The target is a DUF1413 domain-containing protein from Pseudomonadota, and the sequence shown may be a single domain of it. The binding site is a mostly helical surface, flanked by loops, that mixes nonpolar and positively charged side chains.

Target sequence: MDASLLDRLRRHIEDRAPGEFHFPEVYGAGWKALPIGDRVRLGHAFLDAVRRGDLPGVEDTGRKADGGRIYRKIG

Starting design, a 70-residue minibinder: SNYDVFPVELVFQIVDEVARERDGAHVDLDDPKQAAEFKRVLREVAKRRGMSDEDAELMYAQIKEMYDDM

In silico complex, binder last:
């Protein structure tokens, strides 16, 4: 994941209230227009970034519901 | 379910190839009609790559798991 996108995701997450979310909610506008290959790559990259600690205050809950993996903003 | 059945780079390549065969059309795997068409094209791509029918089914299962993991 490039640094520009990672910084944008950090800002979007910072603006959210604590609680659970799916990655597309944080990605934001343009998600539904992405080709499936890009969506799968981005989802995989986000999970890796959370697990590496590149997104402080975000936790991989390990759960899947409502068509996606659930993450949590700690607050 | 396990992301280790196929290397993720191979999964990405096959997803891109299937999407190209469909003219880059938007794909919603939660839509049964679109999922069926994606699988049909995936089987054609897999056959051209010398994959068995069983490996093609495992590939789809891995793609779907990653899709659901977004």

The target's helices present W31, I36, R39, V40, R41 and H44, and a loop adds K64 and R69. All structures and binding effects described here come from computation, not from laboratory measurement. Each mutant is made from the incumbent, the best design so far, and compared with it. Replacements are always in the binder and are carried forward only if they improve predicted binding.

On this prediction, L29M would make binding weaker. The binder's L29 lies in a loop and rests against target I36. Methionine keeps that contact, but elsewhere binder M70 loses target V40. A branched leucine may fit here better than a longer, more flexible chain. The starting design remains the incumbent.

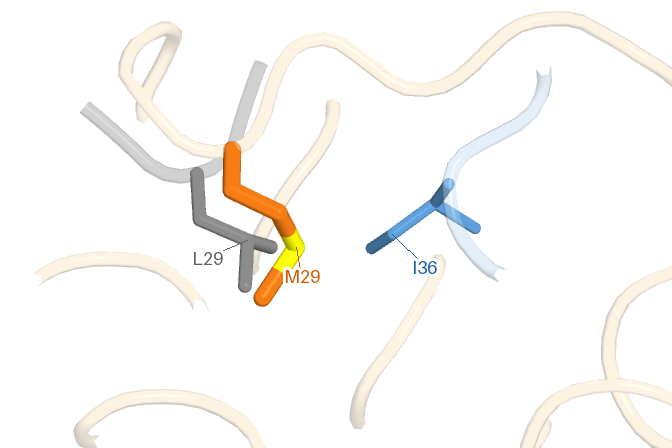
L29M beside target I36, with the old side chain in gray, the new one in orange and the target in blue. These views use one predicted model apiece and draw its polar contacts as dashes; the discussion ignores those that don't recur across predictions.

The A19V mutant's predicted affinity is about the same as the incumbent's. Alanine at this position in the binder's first helix only grazes target I36, and valine does likewise. The extra methyl groups seem to be tolerated without burying useful surface, so alanine stays.

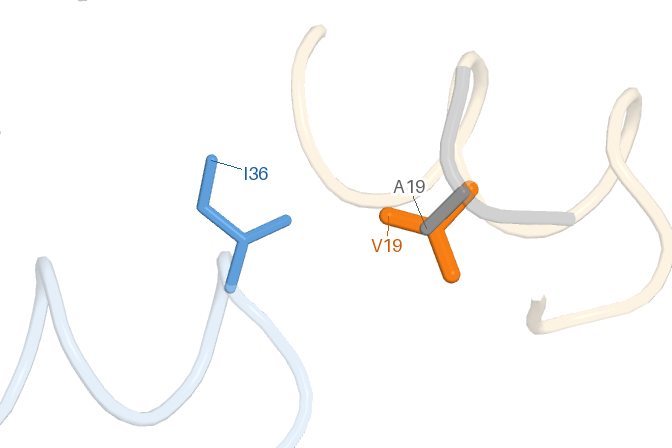
A19V, shown with target I36.

For V15Y with F38N, the computed call is much weaker binding. Binder V15, in the first helix, sits against target I36, while binder F38, in the second, brushes it. Neither new side chain holds a steady target contact. Binder F12 and M66 also stop packing against target H44, although the third helix gains contacts with target R39, H44 and R69. Tyrosine may be too bulky, or asparagine may undermine the binder's hydrophobic core, but the two effects cannot be separated. Neither replacement is kept.

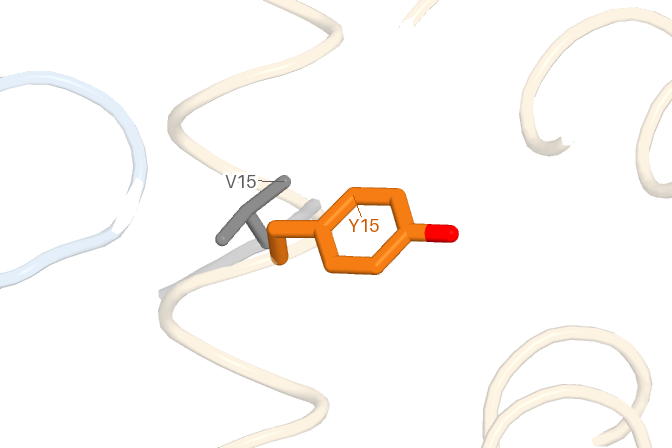
V15Y, with the old binder laid onto the new pose and no target residue close enough to be drawn.

D69Y is predicted to make binding far weaker. From the binder's third helix, D69 forms salt bridges with target K64 and R69. Tyrosine lies against target K64 and G68 but has no charge to offer. The pose shifts, and despite some new contacts, the losses include the backbone hydrogen bond from binder V27 to target R39. The aspartate, which stays, probably helps anchor the binder to this basic loop.

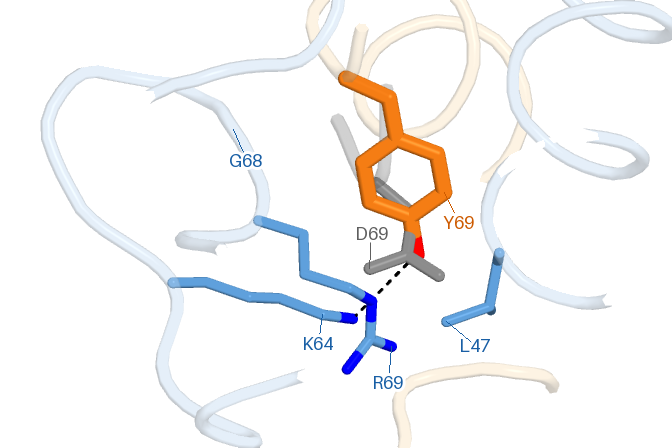
D69Y among target L47, K64, G68 and R69.

Seemingly, H26L leaves modelled affinity about where it is. Histidine in this binder loop hydrogen-bonds to the backbone of target K32, whereas leucine leans on target A33. A polar contact is traded for a nonpolar one, perhaps of similar worth, and the incumbent keeps H26.

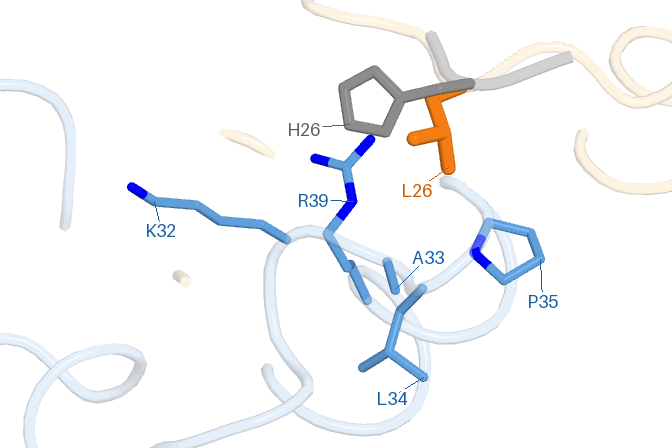
H26L with target K32, A33, L34, P35 and R39.

The prediction for L29V is greatly weakened binding. Valine still meets target I36 from the binder's loop, but binder V15 moves from target I36 to G37, and binder Y67 gains target V40. The shorter side chain may force its neighbours to repack less favorably. Together with the methionine mutant, this suggests that shape matters here as well as hydrophobicity. Leucine stays.

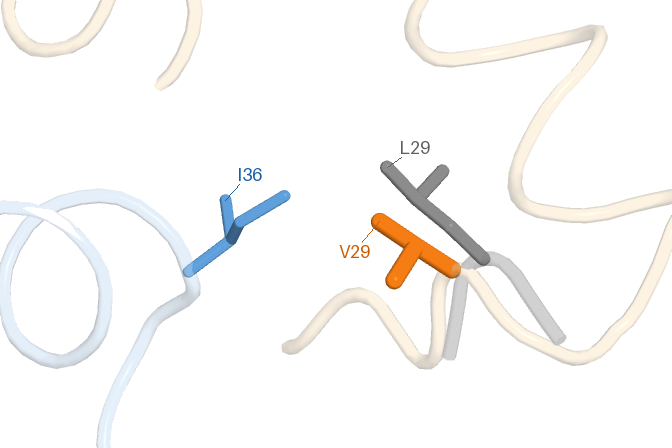
L29V next to target I36.

By this calculation, A19R would make binding much weaker. Alanine in the binder's first helix makes only glancing contact with target I36. With arginine, the binder cannot be placed reliably on the target, so its new contacts are unknown. A position that accepts alanine and valine may be unable to hold a long, charged side chain beside a nonpolar patch. The replacement is dropped.

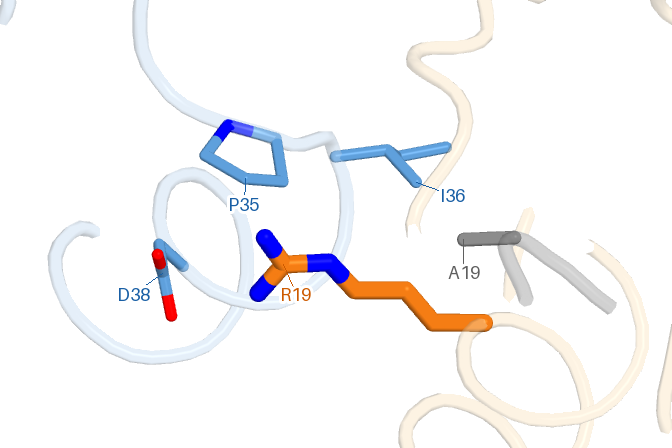
A19R, drawn with target P35, I36 and D38.

The D69Q mutant's expected affinity is lower than the incumbent's. Glutamine in the binder's third helix still touches target K64, but the salt bridges to target K64 and R69 disappear, as does the contact of binder M70 with target V40. Both neutral replacements fall behind aspartate, which suggests that this basic loop prefers a negative charge to polarity alone. D69 is retained.

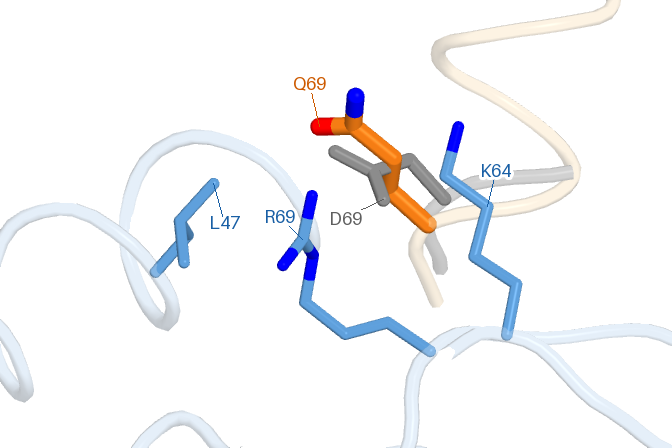
D69Q with target L47, K64 and R69.

For M70Q, the computed call is improved binding. Methionine at the binder's C terminus lies against target W31, R39 and V40. Glutamine keeps the W31 contact, and its backbone hydrogen-bonds to the backbone of target R69. Nearby, binder E65 and D68 gain contacts with target K64, and binder Y67 reaches target V40. Because the new bond at position 70 uses main-chain atoms, glutamine may help indirectly, letting the tail settle along the target loop. This mutant becomes the incumbent.

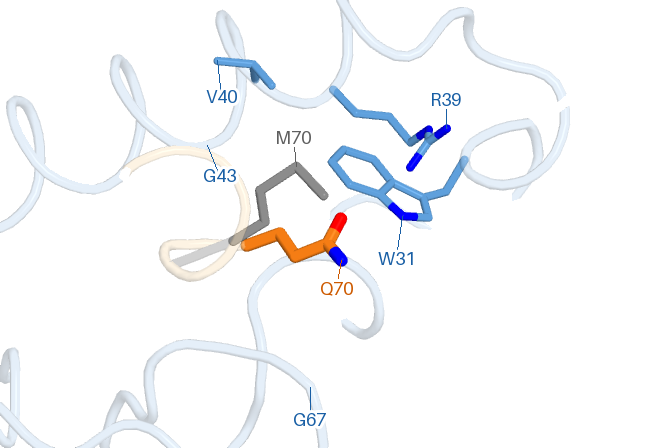
M70Q among target W31, R39, V40, G43 and G67.

On this prediction, F12E would weaken binding sharply. The ring of F12, in the binder's first helix, spans target V40, R41 and H44. Glutamate retains only the R41 contact and forms no salt bridge there. Losing a broad nonpolar surface probably costs far more than is gained from a new backbone hydrogen bond between binder D69 and target Y71. Phenylalanine stays.

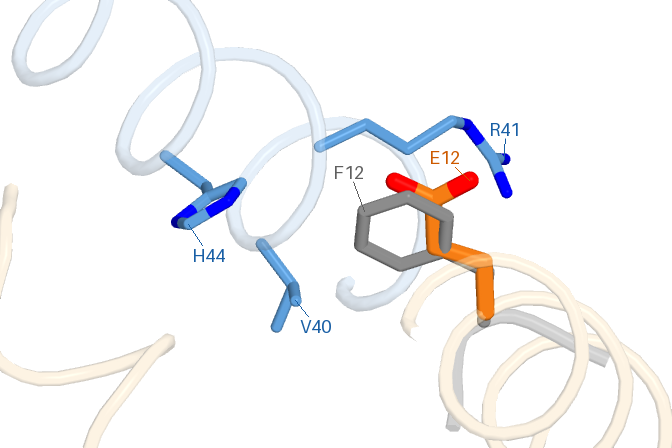
F12E facing target V40, R41 and H44.

The D30N mutant's modelled affinity is higher than the incumbent's. Aspartate and asparagine in this binder loop both merely skim target G67. The replacement removes a negative charge with little change in shape, but the contacts do not explain the gain. D30N joins M70Q in the incumbent.

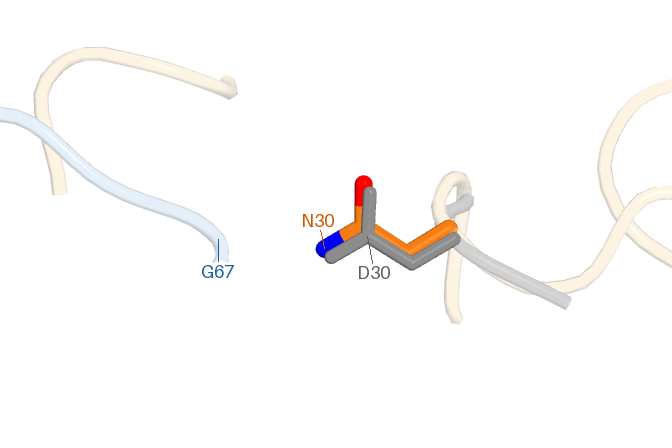
D30N near target G67.

With F12L, the prediction is weakened binding. Leucine preserves the first helix's contacts with target V40 and R41 but lacks the one phenylalanine makes with target H44. The setback is milder than with glutamate, suggesting that nonpolar character does part of the work and the ring's reach adds to it. The incumbent stands.

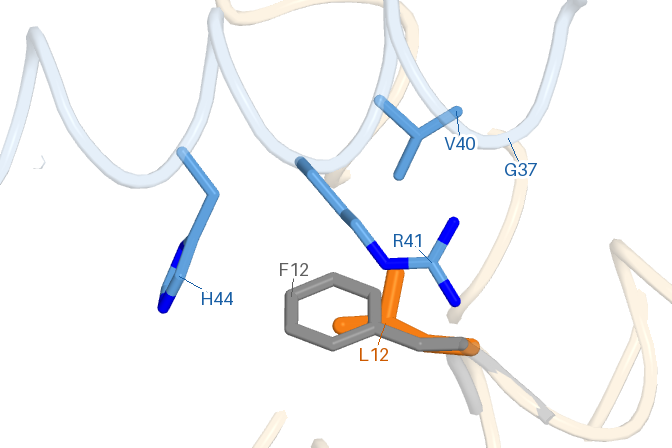
L12 from the F12L replacement, shown with target G37, V40, R41 and H44.

E65R is expected to make binding little different. Glutamate in the binder's third helix has a salt bridge and a backbone hydrogen bond to target K64, and arginine keeps only the hydrogen bond. This salt bridge appears dispensable, perhaps because binder D69 already pairs with the same lysine. E65 stays.

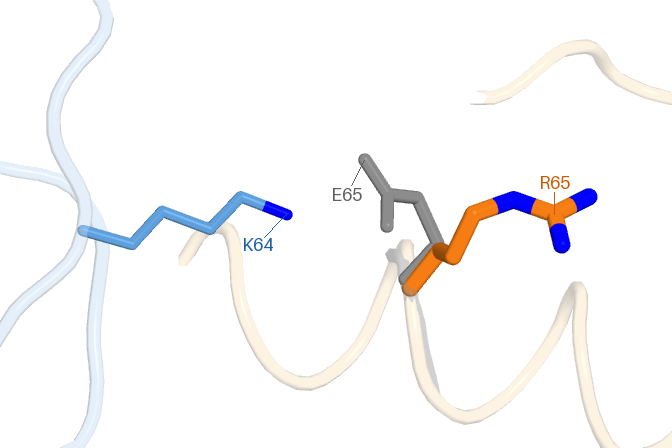
E65R beside target K64.

With G24M and A25Y together, computed affinity rises above the incumbent's. Neither original residue in this binder loop has a lasting target contact. Now M24 grazes target I36, while Y25 rests on target P35 and makes backbone hydrogen bonds with target I36 and R39. Binder H26 also gains target A33. The loop appears to extend the interface, and although the tyrosine's contacts are more conspicuous, neither replacement is tested alone. Both are carried forward.

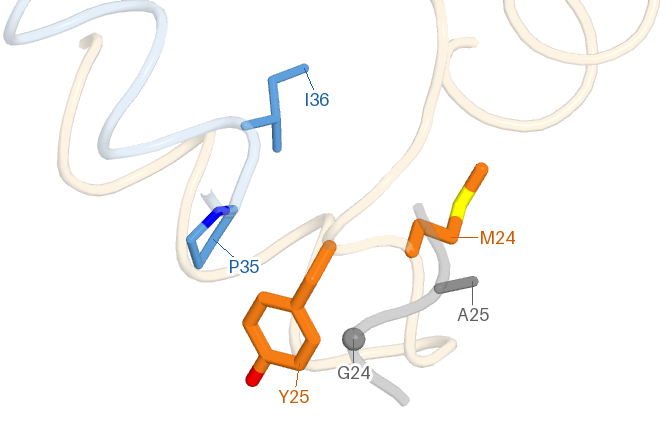
G24M and A25Y with target P35 and I36, the old binder laid onto the new pose.

For V15I, the predicted call is essentially unchanged binding. Valine in the binder's first helix contacts target I36, and isoleucine reaches target V40 as well. There seems to be room for another carbon, but an added contact need not bring a net benefit. Valine is retained.

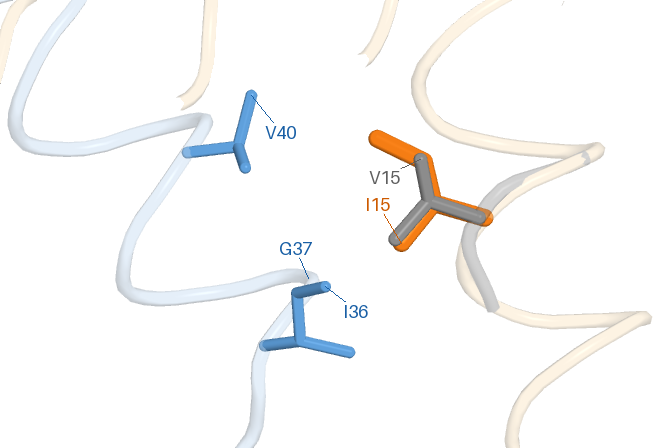
V15I with target I36, G37 and V40.

On this prediction, D16E with Q70Y would make binding far weaker. In the binder's first helix, D16 forms a salt bridge with target R41, whereas glutamate, despite its equal charge, finds no stable partner on the target. At the terminus, tyrosine keeps target W31 and hydrogen-bonds to target R39, but gives up glutamine's contact with target P24 and the backbone bond to target R69. Binder Y67 also loses target V40. A misplaced carboxylate, a bulky ring disturbing the tail, or both could be responsible. Neither replacement is kept.

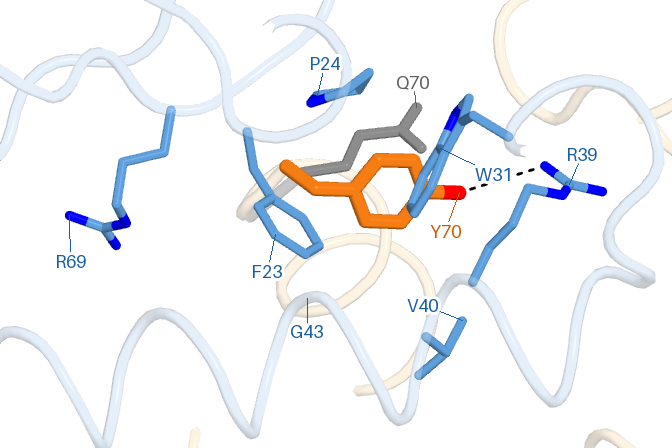
Q70Y among target F23, P24, W31, R39, V40, G43 and R69.

The best design overall carries G24M, A25Y, D30N and M70Q. It is predicted to bind far better than the starting design, and its interface is modelled with confidence.

Final design: SNYDVFPVELVFQIVDEVARERDMYHVDLNDPKQAAEFKRVLREVAKRRGMSDEDAELMYAQIKEMYDDQ

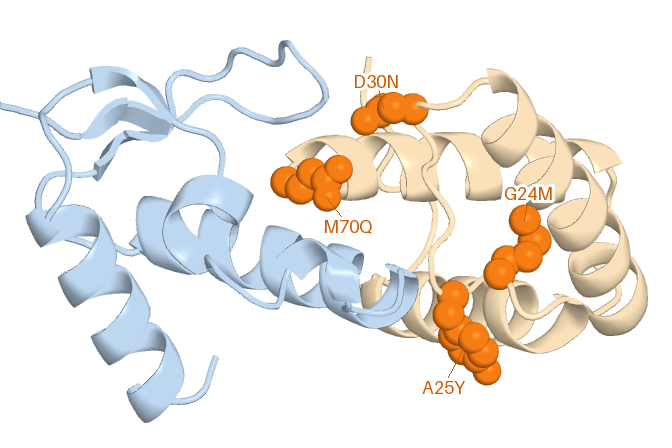
The whole final complex, with the target in pale blue, the binder in pale orange and the side chains that differ from the start as orange spheres.

For this target, the predictions favor a closely fitted nonpolar centre with polar anchors around it. Binder V15, V27, L29, F38 and Y67 gather around target I36, while binder F12 and M66 cover target V40 and H44. Among the side chains tried, the binder does best with phenylalanine at 12, leucine at 29, valine or isoleucine at 15, and a small residue at 19.

At the edges, the predictions favor binder D69 facing target K64 and R69, glutamine at 70, asparagine at 30, and the M24 and Y25 pair beside target P35 and I36. Binder D16 is worth keeping opposite target R41, though its role is not isolated, while positions 26 and 65 tolerate the replacements tried. The changes to avoid are shrinking or charging position 12, reshaping 29, placing arginine at 19 and neutralizing 69, along with the pairs V15Y with F38N and D16E with Q70Y.